The target is the divalent-cation tolerance protein CutA from Euryarchaeota.

Target sequence: MIIVYTTFPDWESAEKVVKTLLKERLIACANLREHRAFYWWEGKIEEDKEVGAILKTREDLWEELKERIKELHPYDVPAIIRIDVDDVNEDYLKWLIEETKK

Starting binder sequence: DEAKLSKSMRYVLRKVRRIVEAARRGEISKEEAFEEIRYLVRMFRRHSGMNGGKPPSAAFIRRVLELAGKVLTEEEVREIYRILA

Predicted complex (target, then binder):
């Protein structure tokens, strides 16, 4: 399995996108959380609140999921980060595979 | 011409319109409206201009500023312009 991480400007956009991805069976689940984000902007460190999405899916869905997020995301250039998972408990992996069958 | 706007530009315009309407109805303050619009346009620019350095179209910028000007001060509108351009 893999984890895919992306961030959104608000709860509305995050929920809309992840619900679409779930309905399309591109992900088994999504964990949404608000977080503080710090970054350089015009020579200053800015702080904002963002909504982060931890998406869990099969490795073989990576390319399709990435392209679908690009289509659905409110940003032109969203962060879409793949995190490879070395191991996961068998029952959870079985469930994840079942929920990503189309 | 809104038909030529990218999905992100349409998203920004929709959100700015909602923020402006909420402020005009008194549901949020004009100061809160500025903070929300400034945040929104900064997120848009941070995630759009990096791949070519191209600013958004003048038509899009004018539309955002027209909407924002309904509730923001001239100084605040200039700050929104500075972020977008």
């Amino acid at each position: 399995m893999i984890i895919v991480y992306t961030t959104f400007p608000d709860w509305e956009s995050a929920e809309k996108v992840v619900k679409t991805l779930l309905k399309e069976r591109l992900i088994a689940c999504a964990n949404l959380r608000e977080h503080r984000a710090f970054y350089w902007w015009e020579g200053k460190i800015e702080e904002d609140k963002e909504v982060g999405a931890i998406l869990k899916t099969r490795e073989d869905l990576w390319e399709e999921l990435k392209e679908r997020i690009k289509e659905l995301h409110p940003y032109d250039v969203p962060a879409i980060i793949r995190i490879d998972v070395d191991d996961v408990n068998e029952d959870y992996l079985k469930w994840l595979i079942e929920e990503t069958k189309k | 011409d809104e038909a030529k706007l990218s999905k992100s530009m349409r998203y920004v315009l929709r959100k700015v319109r909602r923020i402006v309407e909420a402020a005009r109805r008194g549901e949020i303050s004009k100061e809160e409206a500025f903070e929300e619009i400034r945040y929104l346009v900064r997120m848009f620019r941070r995630h759009s201009g990096m791949n070519g350095g191209k600013p958004p179209s003048a038509a899009f910028i004018r539309r955002v500023l027209e909407l924002a000007g309904k509730v923001l001060t001239e100084e605040e509108v200039r700050e929104i312009y500075r972020i977008l351009a």

Every structure and effect described here comes from a computed prediction of the interface, not from a measurement.

The first candidate carries Y39F and R42M. Binder Tyr39 hydrogen-bonds to the backbone of target Pro9 and Lys49, while Arg42 touches target Tyr39 and Trp41 and forms salt bridges with Glu46 and Asp48. Assuming the binder acquires both mutations, the complex is predicted to be about as stable as before. Both new side chains make only packing contacts, but binder Arg38 picks up target Glu46, which may offset the lost polar bonds. The starting design remains the running best.

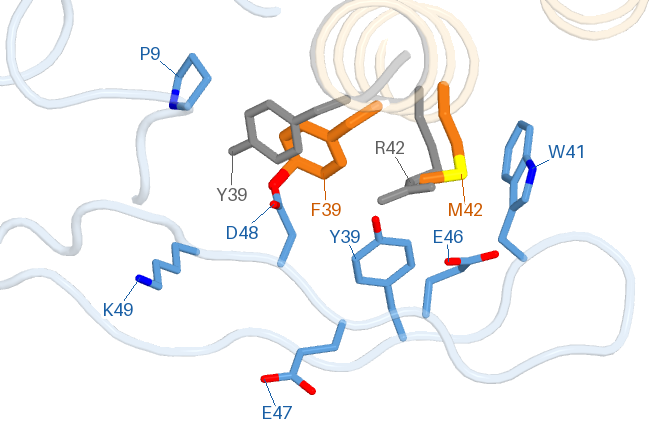
Y39F and R42M, with old side chains in gray and new ones in orange, beside target Tyr39, Trp41, Glu46 and Asp48 in blue. These views use one predicted model apiece and draw its polar contacts as dashes; the discussion ignores those that don't recur across predictions.

Next come S6E, at a loop serine that grazes target Asp76, and Y39H, at the same backbone-binding tyrosine. Here the prediction is that the variant binds about the same. Glu6 finds no lasting partner, while His39 keeps both backbone bonds and adds one to target Asp48, so histidine seems a fair substitute. Neither mutation is kept.

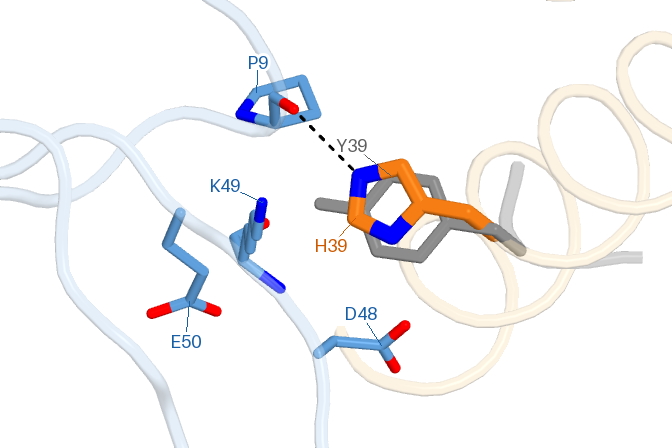
Y39H beside target Pro9, Asp48 and Lys49.

Y11Q, M43V, H47K and S48R arrive together. Binder Tyr11 lies against target Pro9 and Pro74 and bonds to Asp10, Met43 and His47 share target Tyr75, and Ser48 brushes target Asp76. The computed effect on the binder's hold: far looser. No reliable arrangement of the complex emerges, so I can only suspect that too much packing surface goes at once.

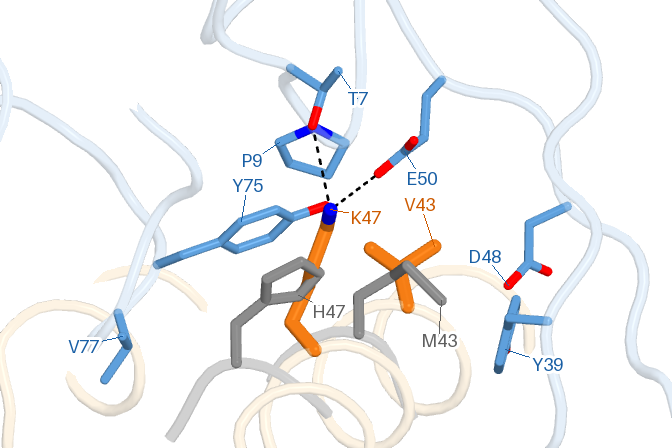
H47K and M43V near target Tyr39, Tyr75 and Val77.

M43R and R46H replace the methionine resting on target Tyr39 and Tyr75, and an arginine that covers target Tyr39 and Trp41 and pairs with Glu50. They are expected to leave the binder holding about as tightly. Arg43 forms a salt bridge with target Asp48, while His46 keeps the aromatic contacts but loses the ion pair. Gain and loss may cancel, and the starting design stays.

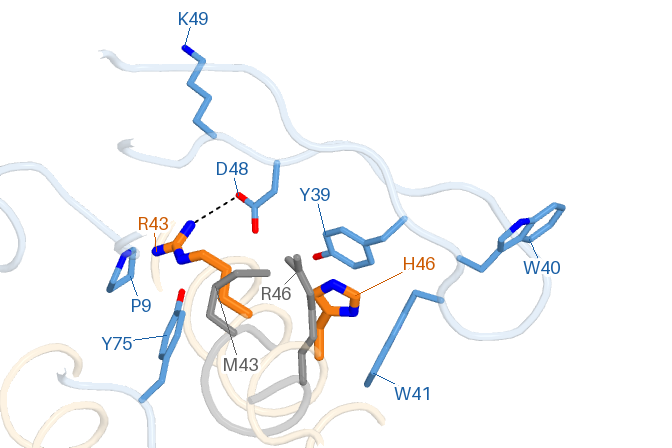
M43R and R46H with target Tyr39, Trp41 and Asp48.

R14Y alters an arginine with no steady partner, and M43K revisits that methionine on the two target tyrosines. With both, the modelled complex is far more stable. Binder Tyr14 lies against target Glu12 and hydrogen-bonds to it. Lys43 bonds to the backbone of target Pro9 and Lys49 and pairs with Asp48. An ammonium group plausibly suits that cluster of carbonyls and carboxylate, although the mutations share the credit. This becomes the running best.

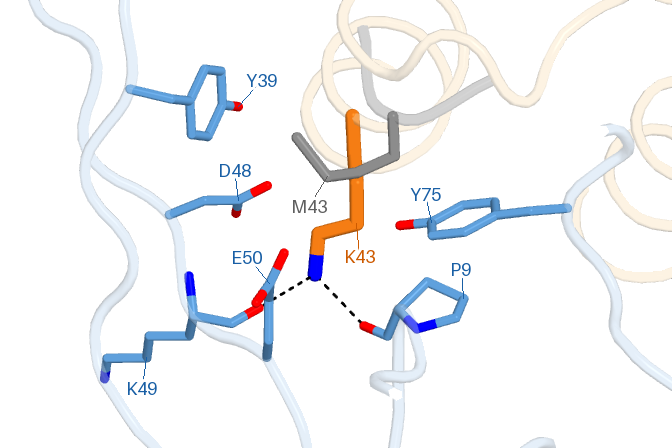
M43K among target Pro9, Asp48 and Lys49.

On that background come S8H, K15N, R18I and Y39M. Binder Ser8 bonds to target Asp76, Lys15 and Arg18 pair with the target's Asp10 and Glu12 patch, and binder Tyr39 bonds to target Asp48 and Lys49. This variant is predicted to bind far worse. His8 still reaches Asp76, but Asn15 and Ile18 disengage, Met39 hardly meets Asp48, and binder Tyr14 loses Glu12. Stripping partners from the acidic patch is a likely contributor.

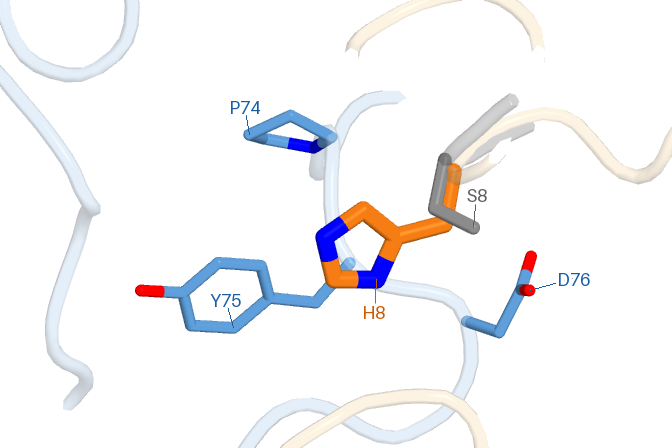
S8H beside target Pro74, Tyr75 and Asp76.

The next change is Y11V with R46F. Binder Tyr11 contacts target Asp10 and Pro74, and Arg46 now spans target Tyr39, Trp41, Glu46 and Asp48. The predicted grip is much looser, with no trustworthy pose to inspect. Valine lacks tyrosine's reach and hydroxyl, and phenylalanine cannot form salt bridges, so either could be responsible.

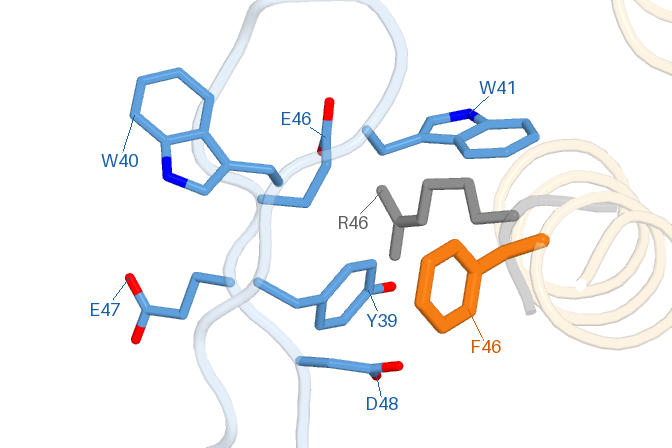
R46F near target Tyr39, Trp41, Glu46 and Asp48.

R46Y replaces the same arginine, together with M50Y at a methionine that skims target Asp76. The pair is expected to leave the binder attached far less tightly. Tyr46 keeps the packing against target Tyr39 and Trp41 but loses the hydrogen bond and salt bridges, and Tyr50 makes no lasting contact. Aromatic packing alone appears insufficient here.

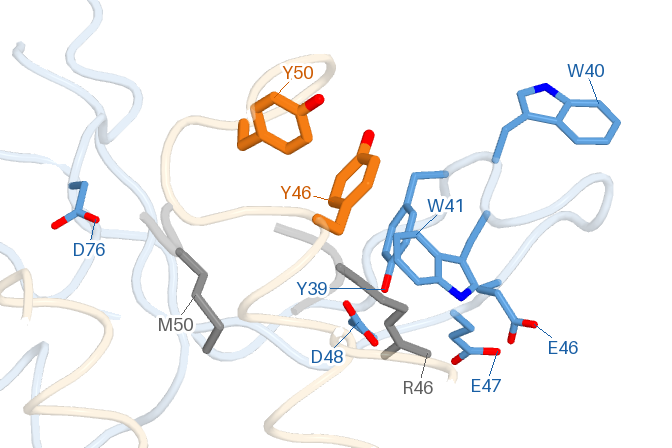
R46Y and M50Y with target Tyr39, Trp41 and Asp76.

Y11K, Y14H, R45D and G49H alter the two binder tyrosines on target Asp10 and Glu12, an arginine brushing target Trp41, and a glycine whose backbone bonds to target Asp76. Given all four, the computed complex is far less stable. Its geometry is too uncertain to interpret, though the loss of both tyrosines is a reasonable suspect.

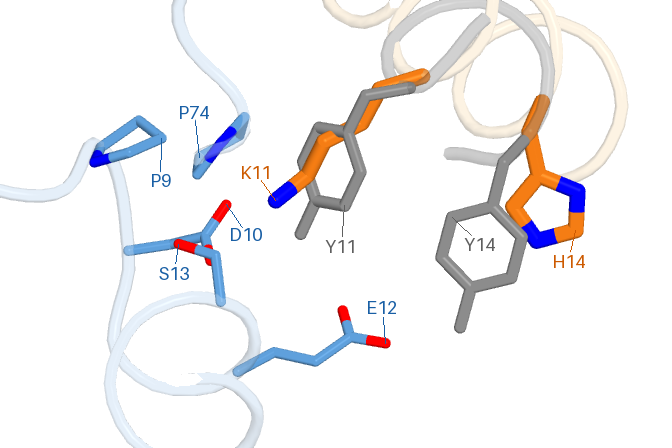
Y11K and Y14H near target Asp10, Glu12 and Pro74.

Another candidate combines K7R, Y11T, R46Y and G52S. Binder Lys7 bonds to the backbone of target Lys70, His73 and Tyr75, Gly52 grazes target Val77, and Tyr11 and Arg46 sit as before. The prediction for this one is far weaker binding, again without a dependable pose. Earlier losses also involved positions 11 and 46, so this says little about the other two.

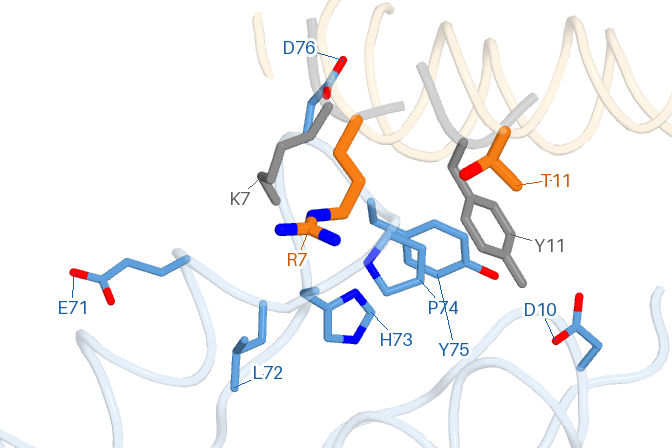
K7R and Y11T beside target Asp10, His73, Pro74 and Tyr75.

Y11H and Y39F keep rings where the binder's tyrosines hydrogen-bond to target Asp10 and to Asp48 and Lys49, respectively. The modelled effect on the hold: far looser. His11 still rests on target Pro74 and Phe39 on Asp48, but those hydrogen bonds vanish. Y39F was tolerated earlier, which points toward Tyr11, although the background and accompanying mutation differed.

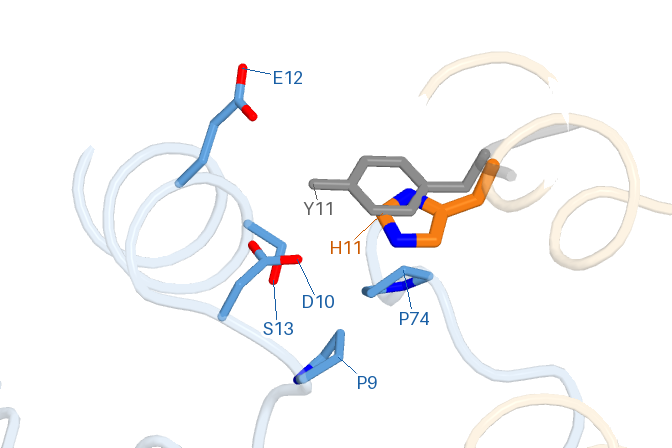
Y11H with target Pro9, Asp10 and Pro74.

Now take R18E, M50R, N51H and K54P. Binder Arg18 pairs with target Glu12, Met50 and Asn51 contact target Asp76, and Lys54 has no steady partner. Together the mutations are predicted to tighten binding. Arg50 lies against target Tyr39 and Trp41, His51 against Val77, and Pro54 against Asp76. This added packing presumably outweighs placing Glu18 near the like charge of target Glu12. All four enter the running best.

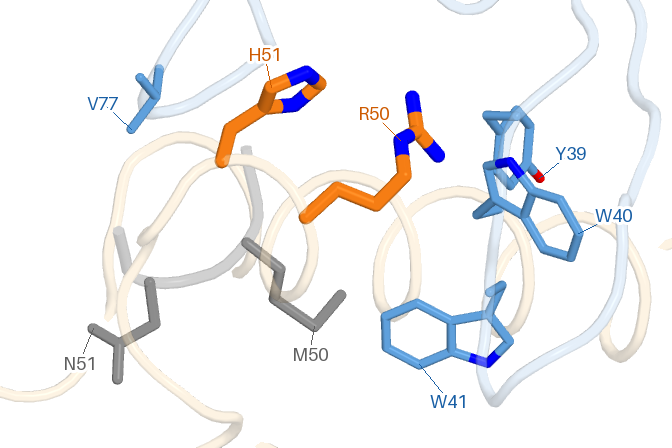
M50R and N51H near target Tyr39, Trp41 and Val77, with the old binder laid onto the new pose.

K30R and S48Q change two binder residues that have no regular contact with the target. If the binder takes both, the predicted complex is far less stable. Neither new side chain engages. Binder Ser8 loses bonds to the target backbone, but salt bridges appear elsewhere, and the contacts do not explain so large a drop.

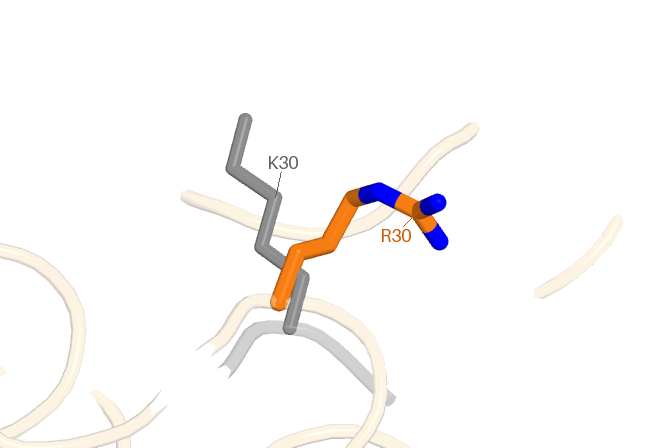
K30R, with no target residue close enough to be drawn.

R45V, at the arginine brushing target Trp41, is then paired with S48Q at the unengaged serine. This variant is computed to bind better. Val45 stays marginal to Trp41, while Gln48 now hydrogen-bonds to target Asp76. Glutamine's longer reach may help, but it was also in the previous candidate, so any benefit seems to depend on context. Both mutations are carried forward.

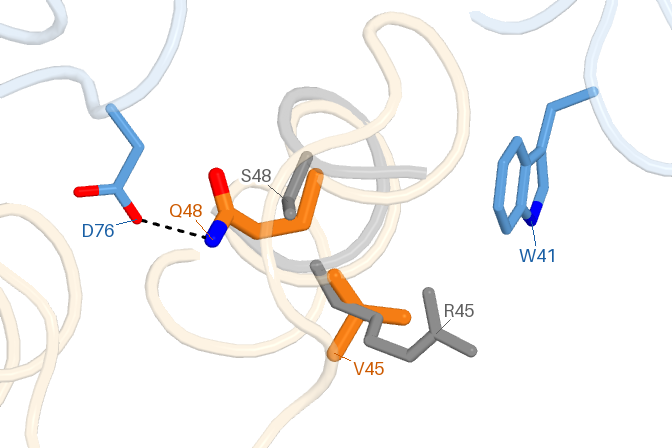
S48Q and R45V with target Trp41 and Asp76.

S8R, K43N, H47M and H51W follow. Binder Ser8, His47 and His51 line the target loop from Tyr75 to Val77, and Lys43 bonds to the backbone of target Pro9 and Lys49. The expected result is a much looser hold. Asn43 bonds only to target Asp48, while Arg8, Met47 and Trp51 all settle against target Tyr75. The lost backbone bonds may matter, as may extra bulk along the loop.

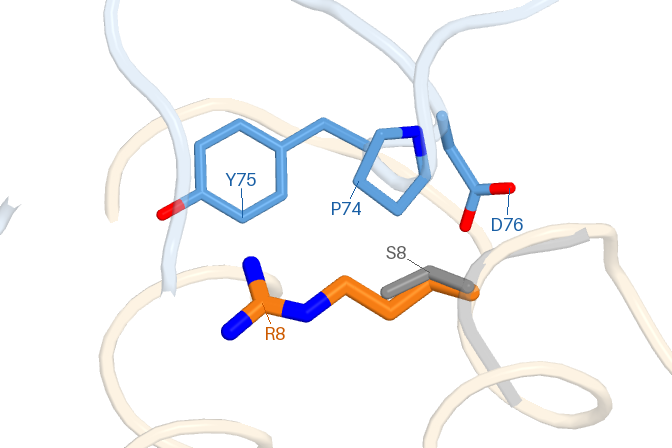
S8R beside target Pro74, Tyr75 and Asp76.

K7Q and V45T replace the lysine bonded to the backbone of target Lys70 and His73, and the valine skimming target Trp41. The prediction has them leaving the binder less tightly bound. Gln7 keeps those bonds and adds one to target Tyr75, and Thr45 remains peripheral. The contacts offer no clear explanation, though losing a positive charge near an acidic surface could contribute.

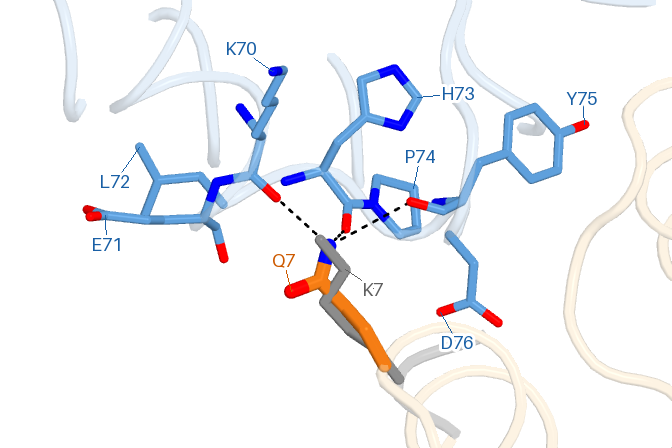
K7Q near target Lys70, His73, Tyr75 and Asp76.

K43Q and R46Q neutralize the lysine between target Pro9, Asp48 and Lys49 and the arginine paired with target Glu46. With these, the modelled complex is less stable. Gln43 bonds to Asp48 and Lys49 but loses Pro9, and Gln46 keeps target Tyr39 and Trp41 without the salt bridge. Amides apparently replace only part of what the cations provide.

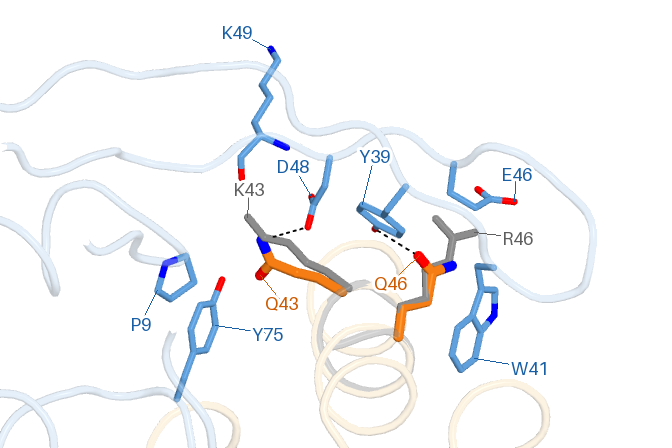
R46Q and K43Q with target Pro9, Tyr39, Glu46 and Asp48.

Y14K and K15R change the tyrosine lying on target Glu12 and the lysine paired with it. The predicted verdict on this variant is weaker binding. Both new residues form salt bridges with Glu12, and Arg15 also reaches target Asp10. Extra ion pairs, which compete with water, may not repay the loss of the ring's packing.

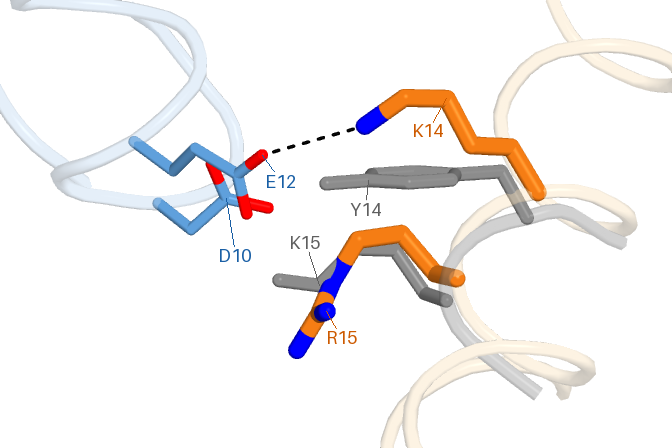
K15R and Y14K beside target Asp10 and Glu12.

The best design overall therefore carries R14Y, R18E, M43K, R45V, S48Q, M50R, N51H and K54P. Its interface is confidently modelled, and it is predicted to bind far better than the start.

Final binder sequence: DEAKLSKSMRYVLYKVREIVEAARRGEISKEEAFEEIRYLVRKFVRHQGRHGGPPPSAAFIRRVLELAGKVLTEEEVREIYRILA

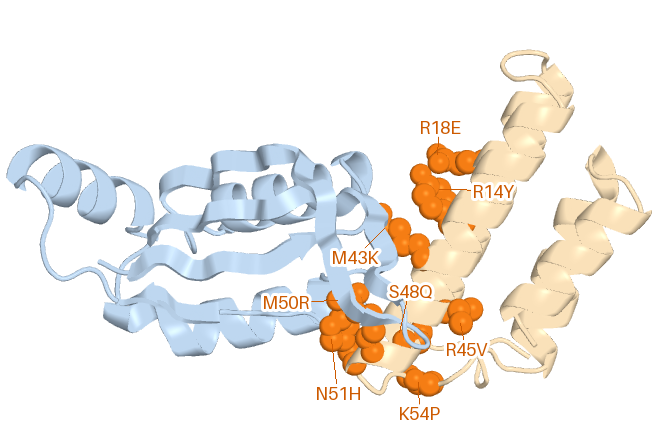
The whole final complex, with the target in pale blue, the binder in pale orange and side chains that differ from the start as orange spheres.

On the binder's first helix, the predictions favor tyrosines that both pack and hydrogen-bond: Tyr11 at target Asp10 and Pro74, and Tyr14 at target Glu12. Every candidate replacing Tyr11 fares far worse, although none changes it alone. Alongside them, the favored design has Lys15 pairing with Glu12, Lys7 bonding to the target backbone, and a small Ser8 against target Tyr75 and Asp76.

On the second helix, they favor long cationic side chains: Lys43 reaching the backbone of target Pro9 and Lys49 beside Asp48, and Arg46 and Arg50 over target Tyr39 and Trp41, with Arg46 also pairing with target Glu46. Binder His47, Gln48, His51 and the loop residue Pro54 cover the target from Tyr75 to Val77. Since the mutations come in groups, these assignments are inferences, and Glu18 may simply be a passenger. The predictions argue against shrinking the two first-helix tyrosines, neutralizing positions 7, 43 or 46, or leaving the target's acidic Asp10 and Glu12 without partners.